# Nanobody edits against a Eubacteriales response regulator

The target was a response regulator transcription factor from Eubacteriales, possibly a single domain of it.

Target sequence: MKAHIGIHARLGQREQGSRQEECLAFGDLKIYPKAYRVFLKDKEIALANREFELLLFLASNPNIVFSKETLFERIWGMDALGDSATVMAHVNRIREKLKDPSDDREYIQTVWGAGYRFCAE

Starting nanobody, numbered sequentially rather than by an antibody scheme: QVKLQESGGGLVQPGGSLRLSCASSVPLSKKEATGWYRQAPGKQRELVAGINRDKEIVYADSVKGRFTISRDDAKNTVFLQMNSLTTEDTAVYYCNAFYIRSGFFEFYWGQGTQVTVSS

In silico complex, binder last:
């Protein structure tokens, strides 16, 4: 059901048009931490809260590799039930949502045997 | 509410040095990430240097070898030593704090300190 998302996106766009917007920018990707909003080429990308938080965590620590176990603990908490497969599923959903047919840029990279990293460049 | 206060900016000639400080109201050891970003007029705010809770460090390619980030956990202060400055380093420098408190993701910026490199 997407009609209400469009309304929320329009309101958020007004907030994002301010010269004083505080964001993390990586080329065409803009992450607004306080607003929980992400834009790719000025189009808002709808992320679930845990997807946004995982992206923000990685982007705030760019080029540093984190294991799935560490990411699970940091994002879901030390007492959460679940496992590293939850992290993999979220990374896959973020990657799908950040796909752009005109651009091969990969923001989250898998480091085989070690985990994930956000590539700032 | 977390408070970040930058200091140490100013006017300096090319080739000169400055040391920026960012005092924090929250222990640095609890921050998932902290460091320095900069924004020149008409440009996006870009990462300069970061240090995380495990003391892993990242630098932008444009500052590697010239800038050094460090932190003093006892003083809750992060520093940026800037050497061999060029006019391309002119910008407002912002420190940041990112941390997770009781399940909440919190991200804060300081007010910024101006660095101007000119002859």
């Amino acid at each position: 059901m997407k009609a209400h998302i469009g309304i929320h996106a329009r309101l958020g766009q007004r907030e994002q048009g301010s010269r004083q917007e505080e964001c993390l920018a990586f080329g065409d990707l803009k992450i607004y931490p306080k607003a929980y909003r992400v834009f790719l080429k000025d189009k808002e990308i709808a992320l679930a809260n845990r997807e946004f938080e995982l992206l923000l965590f990685l982007a705030s620590n760019p080029n540093i590799v984190f294991s799935k176990e560490t990411l699970f603990e940091r994002i879901w908490g030390m007492d959460a039930l679940g496992d590293s497969a939850t992290v993999m599923a979220h990374v896959n959903r973020i990657r799908e949502k950040l796909k752009d047919p005109s651009d091969d840029r990969e923001y989250i990279q898998t480091v085989w045997g070690a985990g994930y990293r956000f590539c700032a460049e | 509410q977390v408070k970040l206060q930058e200091s140490g900016g100013g006017l300096v000639q090319p080739g000169g040095s400055l040391r920026l400080s960012c005092a924090s109201s929250v222990p640095l050891s609890k921050k998932e990430a902290t460091g320095w970003y900069r924004q020149a007029p008409g440009k996006q705010r870009e990462l300069v240097a970061g240090i995380n809770r495990d003391k892993e460090i990242v630098y932008a390619d444009s500052v590697k070898g010239r800038f050094t980030i460090s932190r003093d956990d006892a003083k809750n202060t992060v520093f940026l030593q800037m050497n061999s400055l060029t006019t391309e380093d002119t910008a407002v420098y912002y420190c940041n704090a990112f941390y997770i408190r009781s399940g909440f993701f919190e991200f804060y910026w300081g007010q910024g300190t101006q660095v101007t490199v000119s002859s």

All complexes were modelled, so both structures and binding outcomes are predictions rather than measurements.

## The target's helices and the loop after Ser60

The first mutant combined Ala33 to Gln, Val58 to Phe and Ile100 to Arg, and its predicted outcome was a gain of affinity over the starting design. In CDR1, Ala33 had rested against target Ser60. Gln33 kept that contact, hydrogen-bonded to the Ser60 backbone and reached target Asn61. In CDR2, Val58 had only grazed target Pro62 and Asn63, whereas the larger Phe58 packed against both.

In CDR3, Arg100 gave up the isoleucine's contact with target Phe57 for a salt bridge to target Glu53 and a hydrogen bond to the backbone of target Ile75, although it lay near the target's positive Arg50. Binder Phe104 also settled against target Tyr36, and binder Phe105 gained a backbone hydrogen bond to Tyr36 and a contact with target Phe57. No single edit could be credited, and all three were carried forward in the new incumbent, the best design so far.

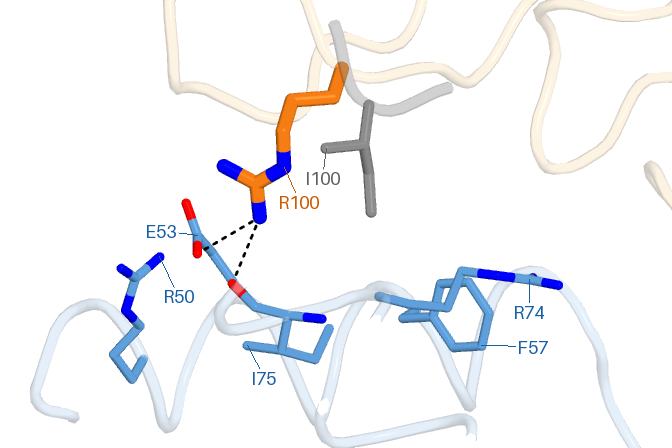
Ile100 to Arg, with the old side chain in gray, the new one in orange, and target Arg50, Glu53, Phe57, Arg74 and Ile75 in blue. These views use one predicted model apiece and draw its polar contacts as dashes; the text counts only contacts that most of the models share.

Binding was evaluated for Phe58 to Ile, Gly103 to Ser and Phe105 to Leu, which together were predicted to hurt it severely. The mutant could not be placed reliably on the target, so only the old contacts offered clues. Phe105 had lain against target Glu53, Phe57 and Ile75, Phe58 had covered target Pro62 and Asn63, and Gly103 had just brushed target Glu53. Losing two aromatic rings may have loosened both patches, and serine may have restricted the CDR3 backbone.

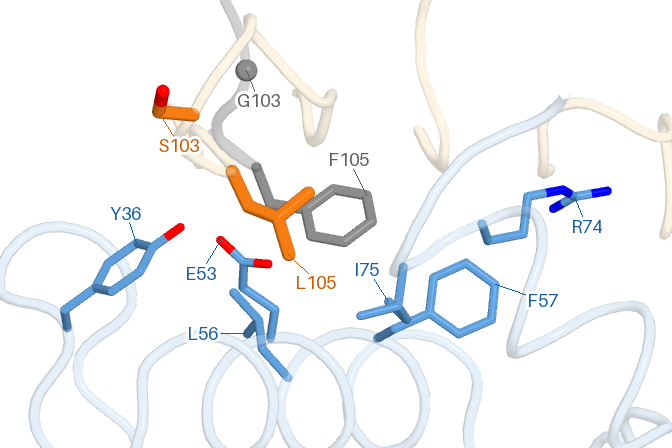
Phe105 to Leu and Gly103 to Ser, with target Tyr36, Glu53, Phe57 and Ile75.

In the mutant with Glu32 to Arg, Asp54 to Glu and Phe98 to Glu, predicted recognition of the target was far poorer than in the incumbent. No dependable complex emerged. Binder Glu32 and Asp54 had both formed salt bridges with target Arg74, so an arginine at 32 probably turned one attraction into repulsion. Binder Phe98 had sat on the target helix at Leu56, Phe57 and Ser60, a largely nonpolar surface where a carboxylate would be costly to bury. Either change could have accounted for the loss.

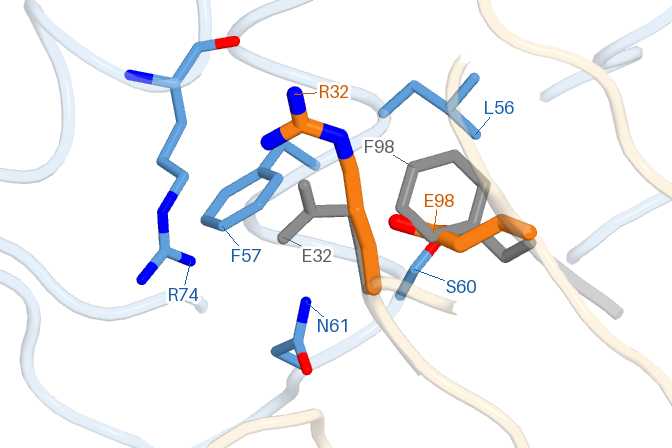
Phe98 to Glu and Glu32 to Arg, overlaid on the incumbent's pose, with target Leu56, Phe57, Ser60 and Arg74.

## The nonpolar patches at target Leu24 and Phe57

After Lys31 to Phe, Gln33 to Gly and Phe107 to Glu, the binder was expected to bind much more loosely, and its position on the target became uncertain. Lys31 had made no lasting contact, which pointed toward the other two edits. Glycine removed the side chain that had met target Ser60 and Asn61, while glutamate put a charge where Phe107 had covered the nonpolar target residues Leu24 and Pro33.

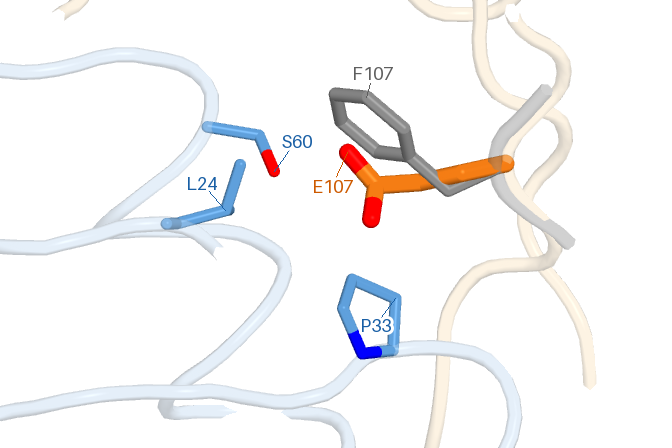
Phe107 to Glu, overlaid on the incumbent's pose, with target Leu24, Pro33 and Ser60.

In the Phe98 to Leu mutant, the modelled interaction with the target was greatly weakened. This lone, fairly conservative edit was enough to leave no convincing binding mode. Leucine is hydrophobic too, but it is smaller and lacks the flat ring that had spanned target Leu56, Phe57 and Ser60. The site therefore appeared to depend on the shape of the side chain as well as its nonpolar character.

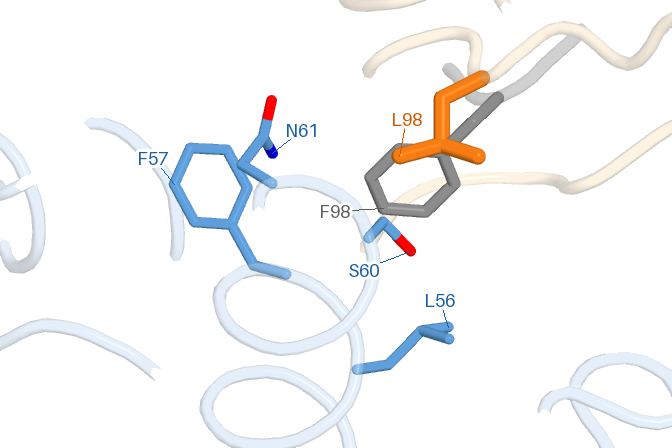
Phe98 to Leu, overlaid on the incumbent's pose, with target Leu56, Phe57, Ser60 and Asn61.

The predicted effect of Phe98 to Val, Glu106 to Val and Phe107 to Glu on binding was strongly detrimental. Again the binder found no well-defined position. Valine offered the target helix even less surface than leucine had, and Glu107 was a poor chemical match for target Leu24 and Pro33. Binder Glu106 had no persistent partner on the target, so the contacts said nothing about its share.

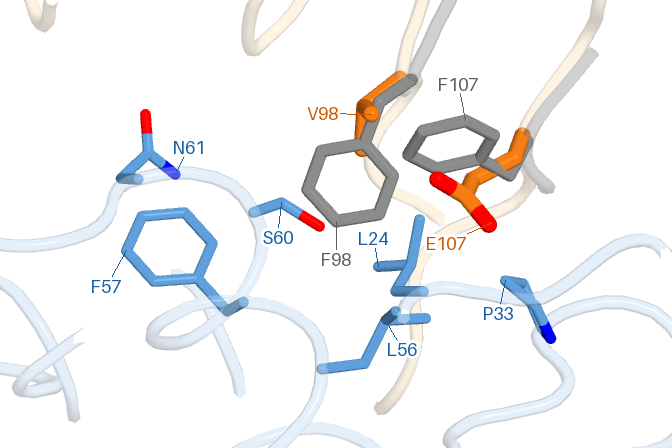
Phe107 to Glu and Phe98 to Val, overlaid on the incumbent's pose, with target Leu24, Pro33, Leu56, Phe57 and Ser60.

## Around target Arg74, Ile64 and Ser60

For Glu32 to Asp, Asn52 to Ala and Glu56 to Arg, the predicted outcome was a large loss of affinity, with no trustworthy complex to inspect. Aspartate kept the charge at 32 but may have been too short both to pair with target Arg74 and to lean on target Phe57. Asn52 had only skimmed target Asn61, Ile64 and Phe66, while Glu56, whose charge was now reversed, had rested on Ile64. The three effects could not be separated.

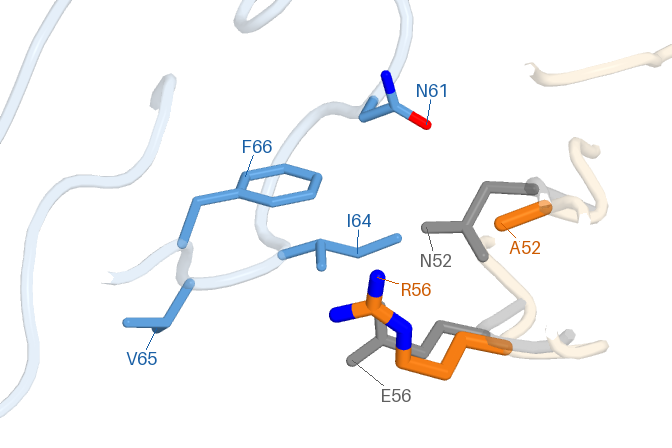
Glu56 to Arg and Asn52 to Ala, overlaid on the incumbent's pose, with target Asn61, Ile64, Val65 and Phe66.

Binding was evaluated for Glu32 to Pro alone, which was computed to hurt it badly. The model gave no reliable placement. Proline cannot make the glutamate's salt bridge with target Arg74, and it was unlikely to lie along target Phe57 in the same way. Its ring also constrains the backbone, so a distorted CDR1 was as plausible a cause as the missing charge.

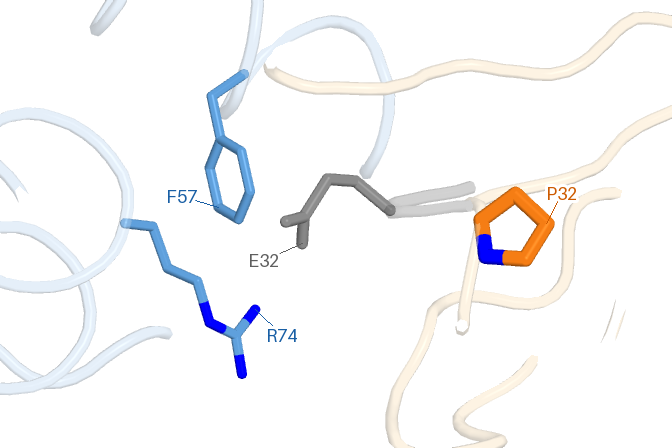
Glu32 to Pro, overlaid on the incumbent's pose, with target Phe57 and Arg74.

In the mutant with Asn52 to His, Phe98 to Trp and Phe107 to Leu, modelled recognition of the target was much poorer than in the incumbent, and the complex was ill defined. Tryptophan kept an aromatic ring at 98 but may have been too bulky against target Leu56, Phe57 and Ser60. Leu107 may have covered less of target Leu24 and Pro33, and His52 added bulk beside the target loop carrying Asn61 and Ile64. With three edits at once, the case against tryptophan was only suggestive.

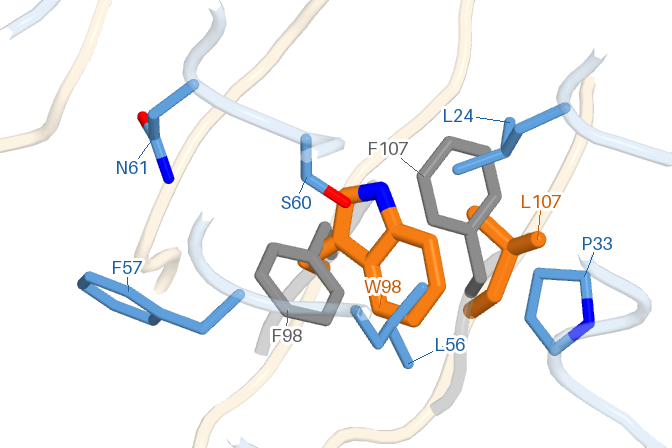
Phe98 to Trp and Phe107 to Leu, overlaid on the incumbent's pose, with target Leu24, Pro33, Leu56, Phe57 and Ser60.

After Gln33 to Gly on its own, the binder was predicted to bind far more loosely and could no longer be placed with confidence. Glycine had no side chain to replace the glutamine's contacts with target Ser60 and Asn61. Yet the starting design had formed an interface with only alanine here, so losing the amide was probably not the whole explanation. Even a methyl group against Ser60 may have mattered, or glycine may have made this part of CDR1 too flexible.

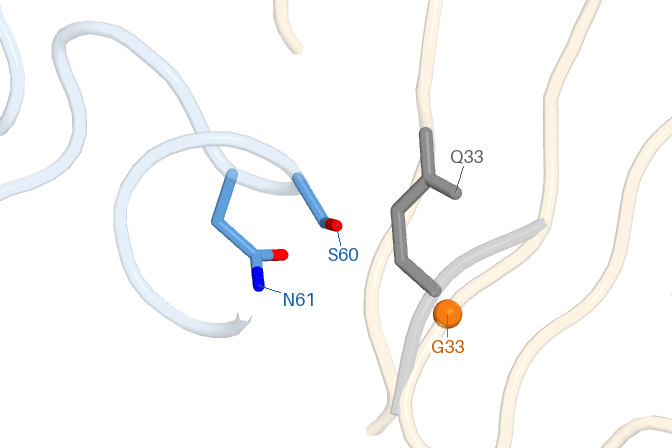
Gln33 to Gly, overlaid on the incumbent's pose, with target Ser60 and Asn61.

## CDR3 beside target Glu53 and Tyr36

In the Arg100 to Glu mutant, the predicted interaction with the target was sharply weakened, leaving no credible binding mode. Arginine had paired with target Glu53 and hydrogen-bonded to the backbone of target Ile75. Glutamate would be expected to repel Glu53 and could not donate that bond. Any attraction to the nearby target Arg50 was apparently too little to compensate.

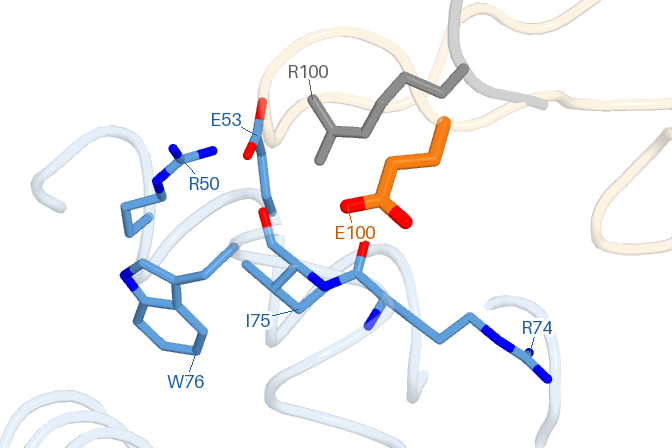
Arg100 to Glu, overlaid on the incumbent's pose, with target Arg50, Glu53, Arg74 and Ile75.

The computed effect of Phe104 to Arg on binding was strongly favorable. Phe104 had simply lain against target Tyr36. Arg104 preserved that packing and added a hydrogen bond to the backbone of target Lys34, while binder Arg100 picked up another to the backbone of target Arg74. Arginine probably suited the site because its long chain and flat guanidinium group can rest on an aromatic ring while donating hydrogen bonds. The edit was carried forward, and this mutant became the incumbent.

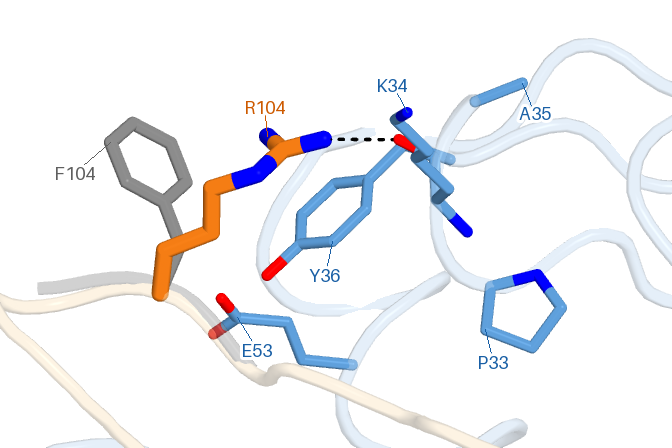
Phe104 to Arg, with target Pro33, Lys34, Ala35, Tyr36 and Glu53.

## CDR2 along the target's Pro62 loop

For Arg53 to Val, Asp54 to Glu and Phe58 to His, the predicted outcome was a loss of affinity. Binder Arg53 had packed against target Arg74 despite their like charges, and valine removed the repulsion but also most of the contact. Glu54 retained the salt bridge to Arg74, and His58 still lay on target Pro62 and Asn63. The cost may have come from the lost packing at 53 or the smaller, more polar ring at 58, though no edit was isolated.

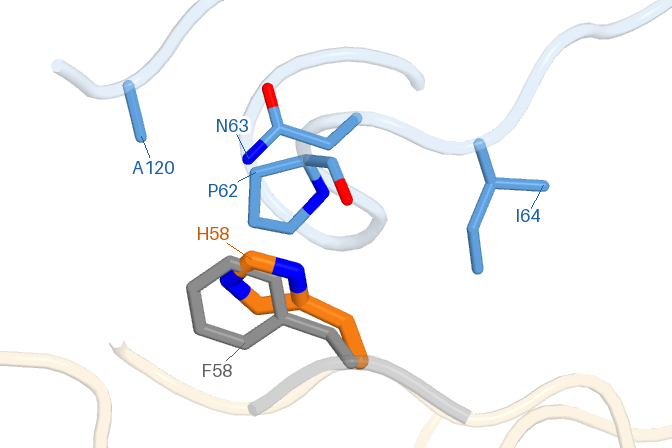
Phe58 to His, with target Pro62, Asn63, Ile64 and Ala120.

Binding was evaluated for Glu56 to Tyr, which was predicted to hurt it. Tyrosine rested on target Ile64 as glutamate had, gaining no new partner. Elsewhere, binder Arg100 lost its hydrogen bond to the backbone of target Arg74. That hinted at a small shift of the binder, but the contacts at 56 did not themselves explain the result.

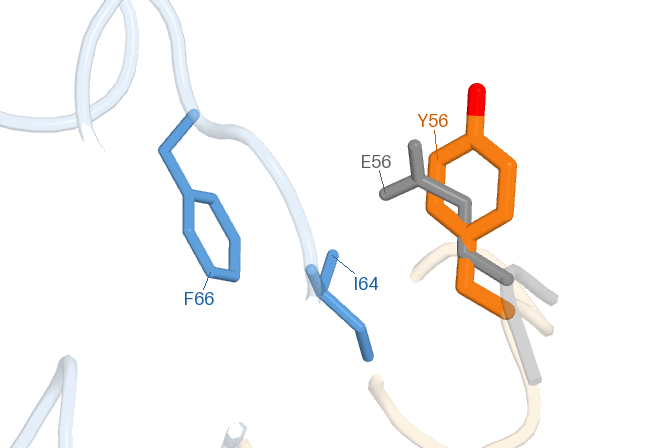
Glu56 to Tyr, with target Ile64 and Phe66.

## The CDR3 arginines and the target backbone

In the Arg100 to Asp mutant, predicted recognition of the target was far poorer than in the incumbent, and no reliable complex was obtained. Aspartate could reproduce neither the salt bridge with target Glu53 nor the arginine's hydrogen bonds to the backbone of target Arg74 and Ile75. Both acids had now disrupted an interface that formed with neutral isoleucine in the starting design, suggesting that negative charge itself was unwelcome here.

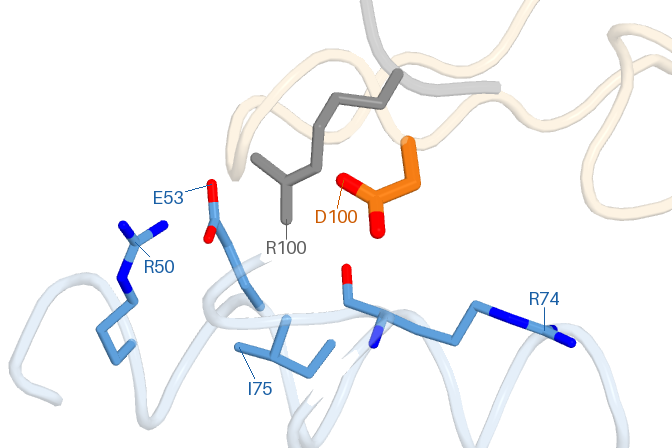
Arg100 to Asp, overlaid on the incumbent's pose, with target Arg50, Glu53, Arg74 and Ile75.

After Arg104 to Gly, the binder was expected to bind more loosely. Glycine lost the hydrogen bond to target Lys34 and made only glancing contact with target Tyr36 and Glu53. Binder Arg45, in the framework, also stopped packing against target Glu22. The modelled complex survived, which suggested that the side chain at 104 reinforced the interface without being required for it.

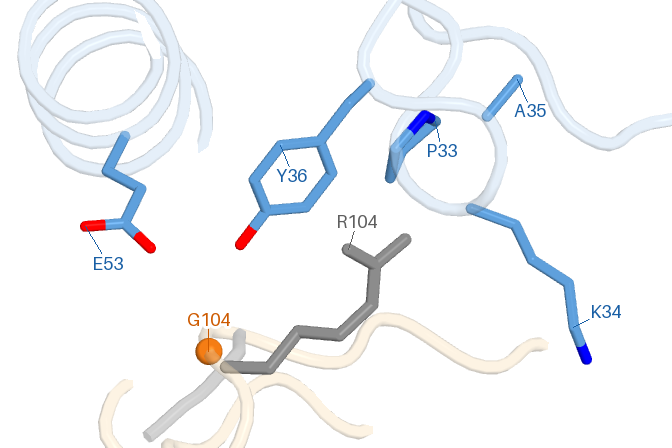
Arg104 to Gly, with target Pro33, Lys34, Ala35, Tyr36 and Glu53.

## The whole interface

The best design overall was the Phe104 to Arg mutant, which also carried Ala33 to Gln, Val58 to Phe and Ile100 to Arg. It was predicted to bind far better than the starting nanobody, and its interface was modelled with confidence.

Final sequence: QVKLQESGGGLVQPGGSLRLSCASSVPLSKKEQTGWYRQAPGKQRELVAGINRDKEIFYADSVKGRFTISRDDAKNTVFLQMNSLTTEDTAVYYCNAFYRRSGRFEFYWGQGTQVTVSS

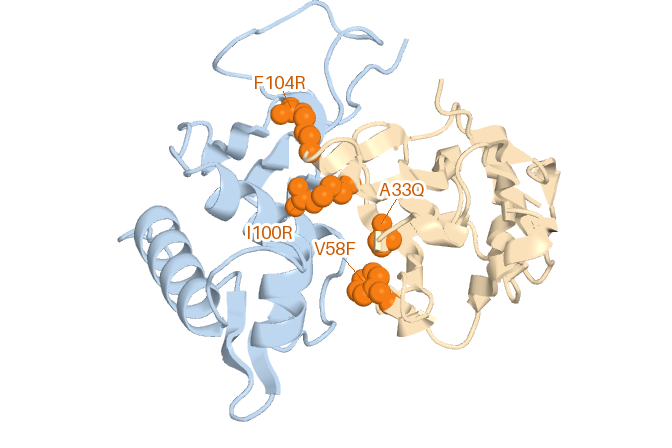
The whole final complex, with the target in pale blue, the binder in pale orange and the side chains that differ from the start as orange spheres.

The predictions favored a binder that covered the target's nonpolar patches with CDR3 phenylalanines: Phe98 on target Leu56, Phe57 and Ser60, Phe105 on target Phe57 and Ile75, and Phe107 on target Leu24 and Pro33. The evidence was firmest for Phe98, the only one of these edited alone. Beside them, the predictions favored long, positive hydrogen-bond donors, with Arg100 facing target Glu53 and the backbone of Arg74 and Ile75, and Arg104 facing target Tyr36 and the backbone of Lys34.

In the other loops, the favored design held target Arg74 with the acidic Glu32 and Asp54. It set Gln33 against target Ser60 and Asn61, by packing alone in the final model, Phe58 against target Pro62 and Asn63, and Glu56 against target Ile64. Framework contacts with target Glu22, Leu24, Ala25 and Pro62 completed the interface but were never edited.

The predictions argued most directly against an acid at binder position 100, leucine at 98, proline at 32, glycine at 33 or 104, and tyrosine at 56. On the weaker evidence of combined edits, they also disfavored shrinking the other aromatic contacts or placing a charge on the nonpolar patches under binder positions 98 and 107.